The starting design is a 67-residue minibinder, two helices joined by a loop, and it has no reliably predicted way of sitting on its target, large ribosomal subunit protein uL6 from Phenylobacterium zucineum. All structures and binding effects here are computed, and none has been measured.

Target sequence: MSRIGKKAVAVPSGVTVTIDGQTVTVKGPKGQLAWTVAEEIEVRQEGAEILLSKRDESTRAQAMWGLSRTLVNNMVVGVTQGYEQTLELVGVGYRAAMKGQALSMQLGFSHDVDVAPPAGITFATPKQTEIKISGIDKQLVGETAARIRRLRPPEPYKGKGVRYAGENVRRKEGKKK

Starting binder sequence: DEEKEEAYHEYMNANNPIIMEMAEEKAMEALMANPDMTEEEYWSVVWNEKEAIFEEFRAQFEAEWDQ

Modelled complex:
């Protein structure tokens, strides 16, 4: 059974939490996020902690308990520290640069690929082969990174493509049985 | 074709909430079957499923447009 849900979410100084019914709003130095917790989970604040409890003993409640704690914690981290994902471009002629706040990339197509940043996302290109994607919403940062990587996914063995920084090994799949 | 592109974006925007729900449900099923799944593994399933479902909707749009 997952025990992640039993762990309280610490609320650091500078973060304000408001719980209205099932909706948790977290406001901090970098901004504000809100998320509605599944009805199977009770959420409350006790001092500098957010506590989550299952309302029933169903398998869905058990799964939602751990996930909900993690997602609430992600909001707290997001509004205090923020999230960043770095992508690398591998291949001759593959380059990225800023075009205003948008990202302009050369990925081997007959034309440049321009991507506007979603609300709450900031792009940067510290190098021509490196894209940084930043924001307070961990899910949106991850989704944005995945969409850009999908434009030209890496070849299986170490070929050309857009990859996550440090993505230099294949996934650890069960090989032996 | 600008008309097709505009219709495509409208179609996908309308269906994006459904696609996300379908992906999240698949990921929840995986989490329930493997309670030791990490958050990173959970979101990996979400994004993989969303991509697959997205392609199904795109293929459906293309088929209906070409009829």
């Amino acid at each position: 059974m997952s025990r992640i849900g039993k762990k309280a979410v610490a609320v650091p100084s500078g973060v304000t939490v408001t719980i209205d019914g099932q909706t948790v709003t977290v406001k901090g130095p970098k901004g504000q996020l809100a998320w509605t917790v599944a009805e199977e989970i009770e959420v409350r604040q006790e001092g500098a902690e957010i506590l989550l409890s299952k309302r029933d003993e169903s398998t869905r409640a058990q799964a939602m308990w751990g996930l909900s704690r993690t997602l609430v914690n992600n909001m707290v981290v997001g509004v205090t520290q923020g999230y960043e994902q770095t992508l690398e471009l591998v291949g001759v002629g593959y380059r990225a640069a800023m075009k205003g706040q948008a990202l302009s990339m050369q990925l081997g197509f007959s034309h440049d690929v321009d991507v506007a940043p979603p609300a709450g996302i900031t792009f940067a290109t510290p190098k021509q082969t490196e894209i940084k994607i930043s924001g307070i919403d961990k899910q949106l940062v991850g989704e944005t990174a995945a969409r850009i990587r999908r434009l030209r996914p890496p070849e299986p063995y170490k070929g050309k493509g857009v990859r996550y920084a440090g993505e230099n090994v294949r996934r650890k799949e069960g090989k032996k049985k | 074709d600008e008309e097709k592109e505009e219709a495509y974006h409208e179609y996908m925007n309308a269906n994006n909430p459904i696609i996300m729900e379908m992906a999240e449900e698949k990921a929840m099923e995986a989490l329930m079957a493997n309670p030791d799944m990490t958050e990173e593994e959970y979101w990996s399933v979400v994004w993989n499923e969303k991509e697959a479902i997205f392609e199904e909707f795109r293929a459906q749009f293309e088929a209906e447009w070409d009829q």

Each candidate makes one or two swaps in the binder and is compared with the parent sequence, the best design up to that point.

The first candidate pairs E25K in helix 1 with E51H in helix 2. Predicted direction of binding: upward. The binder now takes a defined position, with its H51 against target R150, while its K25 makes no lasting contact. Removing two acidic side chains may suit this arginine-rich site, though neither swap can be credited alone. Both enter the parent sequence.

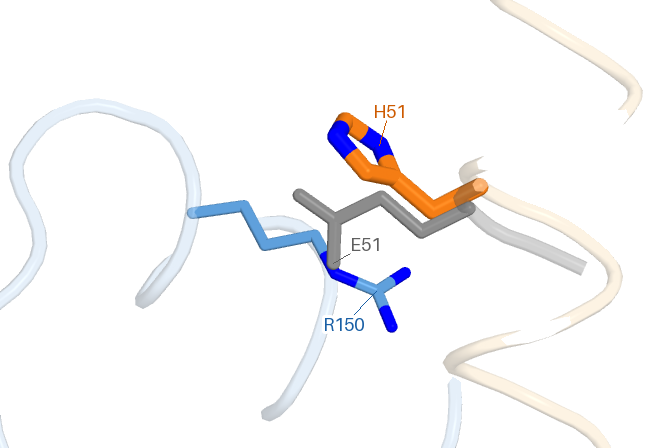
E51H beside target R150, with the old side chain in gray, the new one in orange and the target residue in blue. Dashes in these pictures mark polar contacts in a single prediction; a bond that most other predictions lack is treated as absent in the text.

With M32E in helix 1, predicted binding weakens. The methionine rests on target T59 and R60, and with glutamate the binder's placement becomes uncertain. Despite the nearby arginine, this spot seems to prefer nonpolar packing to a negative charge. The parent keeps M32.

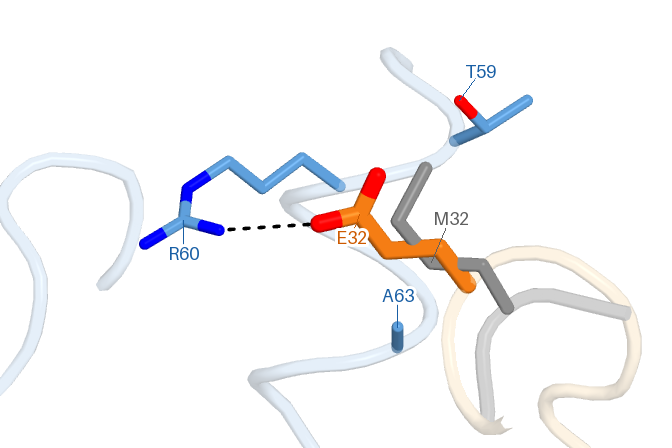
M32E with target T59, R60 and A63.

The M28D swap, also in helix 1, severely compromises predicted affinity. Binder M28 lies against target M64, whereas the aspartate version finds no dependable fit. A short, charged side chain is probably a poor partner for that greasy methionine. The swap is dropped.

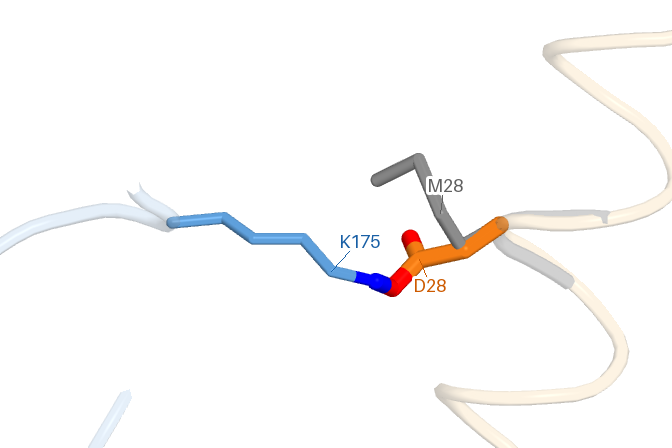
M28D and target K175, with the old binder overlaid on the new pose.

For W47S in helix 2, predicted binding moves downward. The tryptophan covers G142, E143 and A146 on a target helix, where glycine and alanine leave room for a broad ring. Serine is likely too small to cover that surface, and the complex loses its definition. The parent keeps W47.

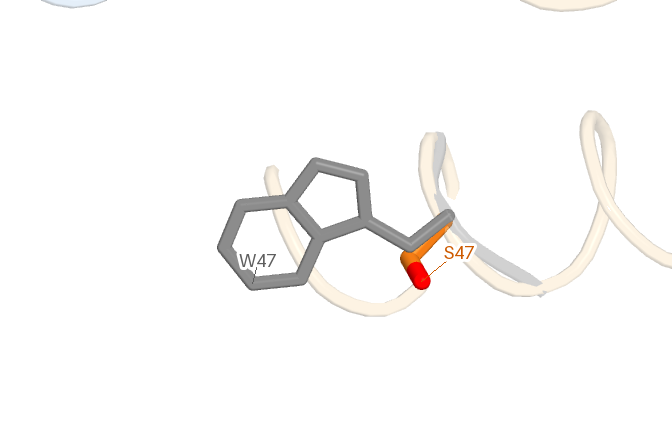
W47S, with the old binder laid over the new pose and no target residue near enough to draw.

With M37L in the loop, predicted binding holds about steady. Either residue makes a backbone-to-backbone hydrogen bond with target M1, which may be why the side chain matters little. Elsewhere, binder E5 gains a hydrogen bond to target S110 and contact with target H111, and binder M20 meets target E143, without evident benefit. The parent sequence is unchanged.

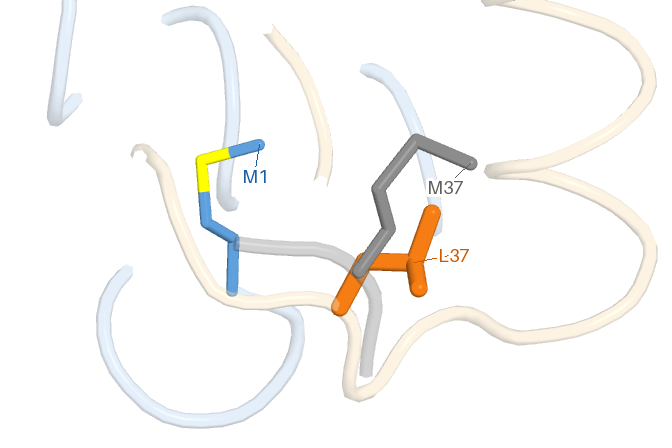
M37L next to target M1.

Together, W43K and W47Q in helix 2 sharply reduce expected affinity. In the parent, W43 lies on target L71 and Q139, and W47 on target G142, E143 and A146. With flexible polar side chains in place of both rings, no clear binding mode remains, plausibly because so much packing surface is gone. Neither swap is kept.

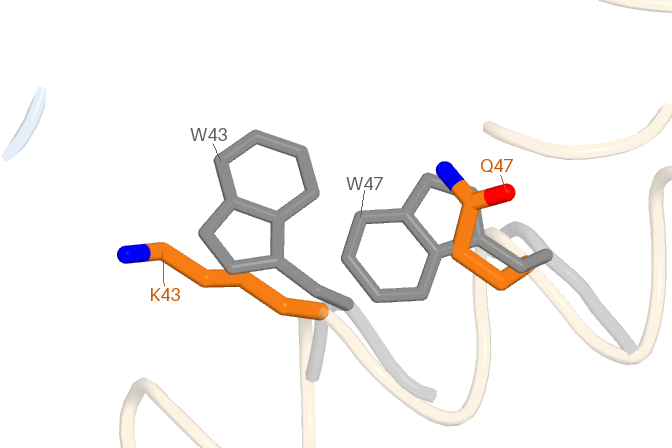
W43K and W47Q, with the old binder overlaid on the new pose and no target residue within drawing range.

Next come E39Q and W43F, both in helix 2. Predicted direction of binding: steeply downward. Binder E39 touches target T70, hydrogen-bonds to target N74 and forms a salt bridge with target K138. Glutamine gives up the charge, and phenylalanine offers target L71 and Q139 a smaller ring. Either loss could explain why the binder can no longer be placed reliably, and the pair is discarded.

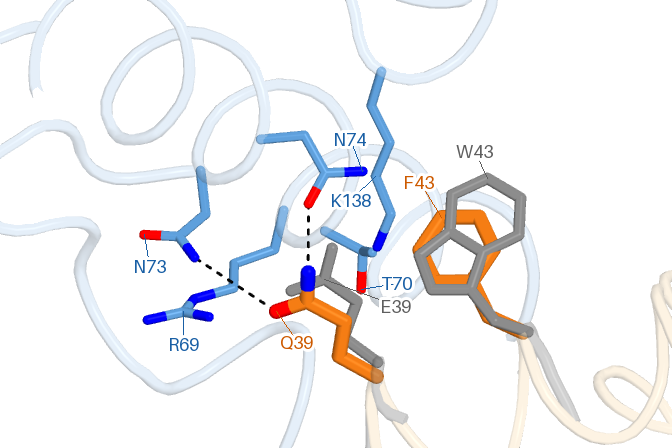
E39Q and W43F with target R69, T70, N73, N74 and K138, the old binder superimposed on the new pose.

With M32V in helix 1 and W47V in helix 2, modelled binding weakens greatly. The original side chains reach target T59 and R60 and the patch around target G142, respectively, while the candidate has no settled position. Valine is nonpolar but short and less suited to helices, so greasiness alone appears insufficient at one or both sites. The parent stands.

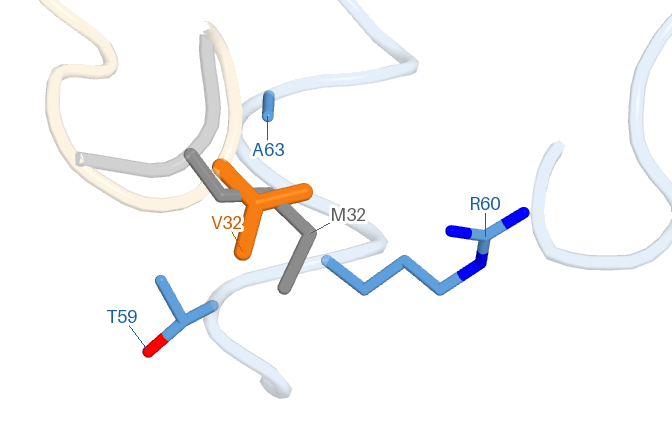
M32V alongside target T59, R60 and A63.

The combination of L31V in helix 1 and H51A in helix 2 badly compromises predicted affinity. Binder L31 sits against target A63 and L67, and binder H51 against target R150. Shortening both probably loosens the packing at separate parts of the interface, and no trustworthy arrangement emerges. Neither is carried forward.

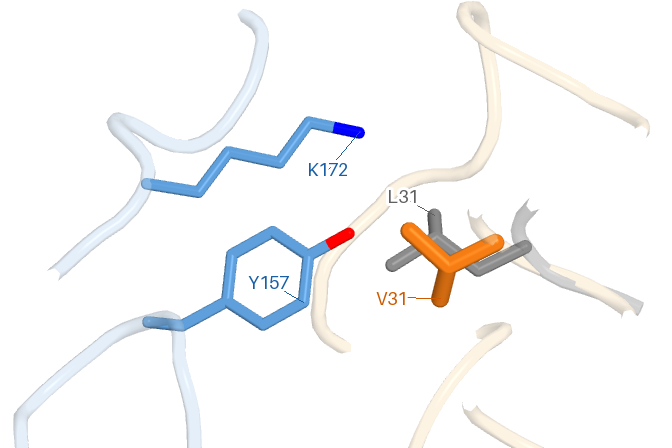
L31V with target Y157 and K172, the old binder laid onto the new pose.

For K50N in helix 2, predicted binding moves strongly upward. The lysine's salt bridge with target E143 gives way to a hydrogen bond from asparagine to target R150. Binder E5 also settles against target F109 and hydrogen-bonds to the side chain and backbone of target S110. A short, neutral residue may sit more comfortably than lysine near the target's arginines, even at the cost of a salt bridge. K50N joins the parent sequence.

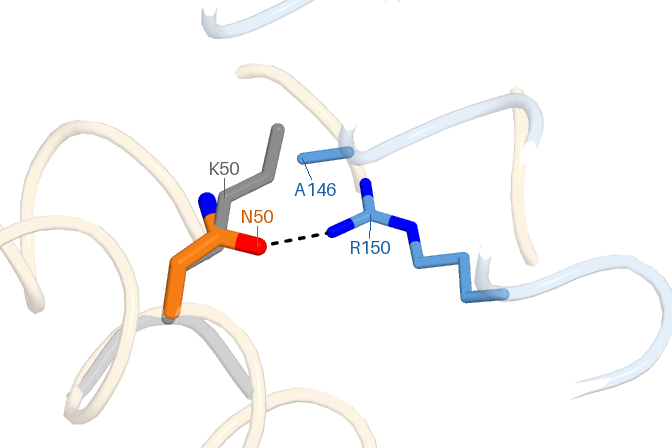
K50N with target A146 and R150, the old binder overlaid on the new pose.

With H51D in helix 2, computed binding weakens. In the current parent, the histidine lies against target A146 and R149 and hydrogen-bonds to target R149 and Y164. Aspartate trades all this for a salt bridge with that same arginine, which apparently does not make up for the ring. Binder W43 also loses touch with target L71, although binder E2 and P35 reach target S110 and Q62, respectively. The swap is dropped.

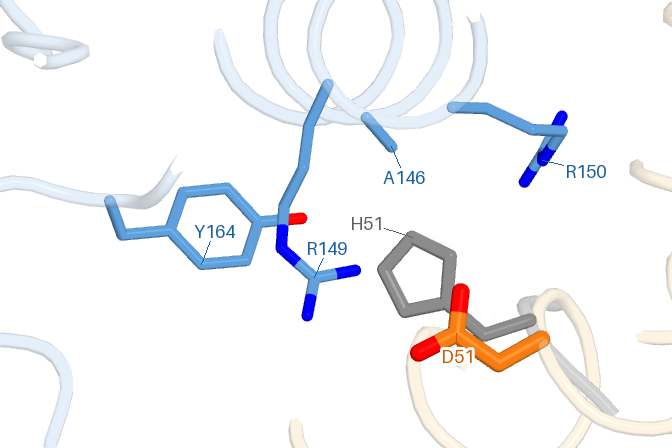
H51D among target A146, R149, R150 and Y164.

The N16L and L31I swaps in helix 1 greatly reduce predicted affinity. Binder N16 leans on target R147 and hydrogen-bonds to target R150, a bond that a leucine side chain cannot make. Binder L31 fits against target M1, A63 and L67, where isoleucine's different branching may be awkward. The candidate's placement is too uncertain to show which matters more, and neither is kept.

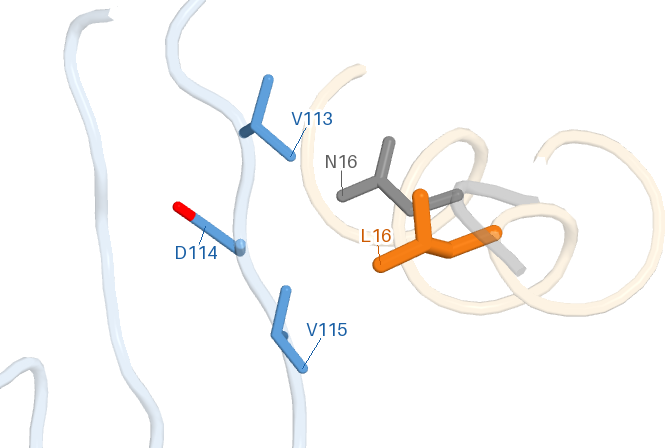
N16L with target V113, D114 and V115, the old binder superimposed on the new pose.

Another candidate carries H51F in helix 2. Predicted direction of binding: upward. Phenylalanine gives up the histidine's hydrogen bonds to target R149 and Y164 and lies against target R150 and P153. Binder W47 loses contact with target A146, and binder N50 loses its hydrogen bond to target R150, so that bond seems dispensable. Ring packing appears to count for more than polar pairing at binder position 51. H51F enters the parent sequence.

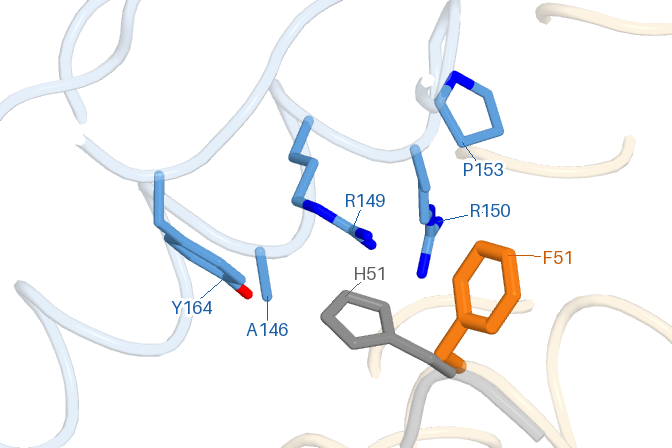
H51F among target A146, R149, R150, P153 and Y164.

With E39Q and N50Y in helix 2, predicted binding falls steeply. Binder N50 only grazes target A146 and R150, and a bulky tyrosine may not fit there. Glutamine again removes the charge that pairs with target K138, and the complex is again poorly defined. That casts suspicion on E39Q, but it has not been tried alone. The parent stays as it is.

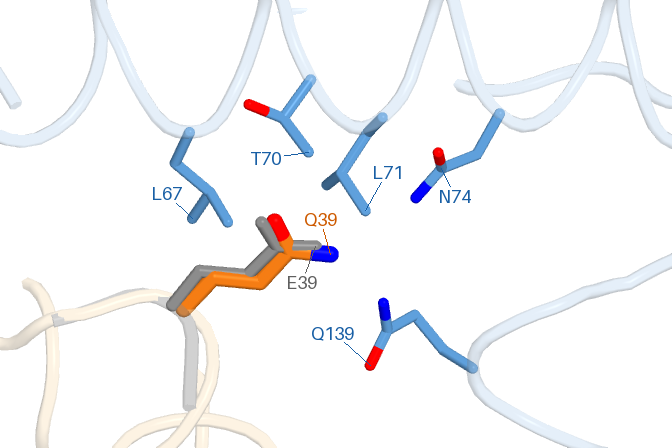
E39Q with target L67, T70, L71, N74 and Q139, the old binder laid over the new pose.

The M28F and M32L swaps in helix 1 slightly boost predicted affinity. Binder F28 keeps the methionine's contact with target M64 and extends to target R60, A63 and L67. Binder L32 touches target T59, R60 and A63, where the parent's methionine reaches only the arginine. Fuller nonpolar coverage of this target helix may explain the small gain, which belongs to the pair. Both are kept.

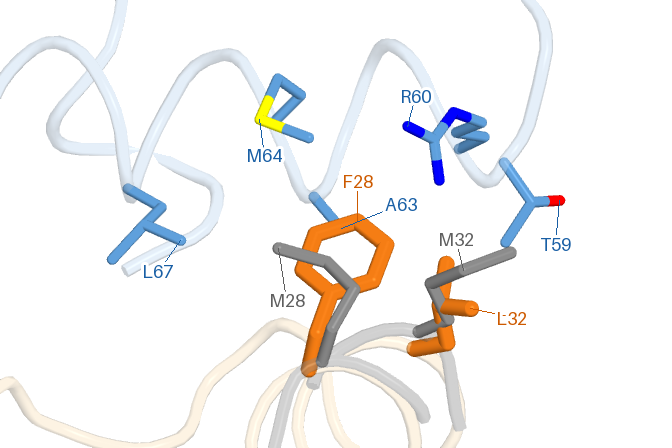
M28F and M32L against target T59, R60, A63, M64 and L67.

This candidate is the best design overall. It differs from the start by E25K, M28F, M32L, K50N and E51F, and is predicted to bind far better, through a well-defined interface.

Final binder sequence: DEEKEEAYHEYMNANNPIIMEMAEKKAFEALLANPDMTEEEYWSVVWNENFAIFEEFRAQFEAEWDQ

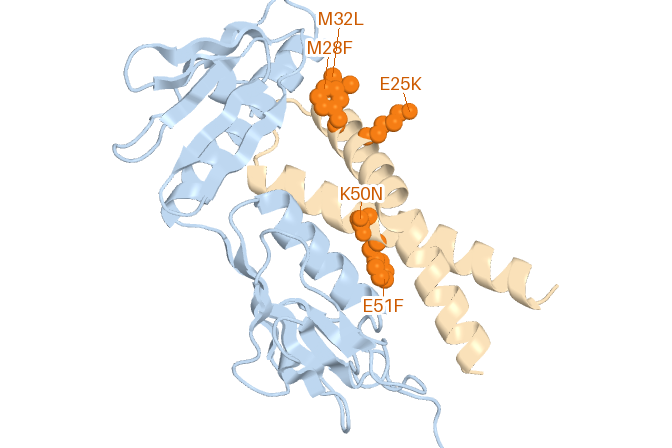
The whole final complex, with the target in pale blue, the binder in pale orange and side chains that differ from the start as orange spheres.

Against this target, the predictions favor substantial nonpolar side chains at binder positions 28, 31 and 32, covering the target helix from T59 to L67. They also favor keeping the binder's tryptophans, W43 on target L71 and Q139 and W47 on target G142 and E143. Near target R150 and P153, the preferred combination is an aromatic ring at binder position 51 and a small, neutral asparagine at 50, with binder F54 also resting on the arginine.

Polar contacts surround this packing in the modelled complex. Binder E39 pairs with target K138 and N74, binder N16 with target R150, and binder E5 with target S110. The binder's loop holds target M1 and S2 largely through its backbone, and its position 37 accepts methionine or leucine.

The predictions argue against acidic residues at binder positions 28, 32 and 51, and against shrinking binder W47. Changes to binder N16, L31, E39 and W43 also look risky, though that evidence comes only from paired swaps. A possible salt bridge is too little reason to give up a side chain that already packs well.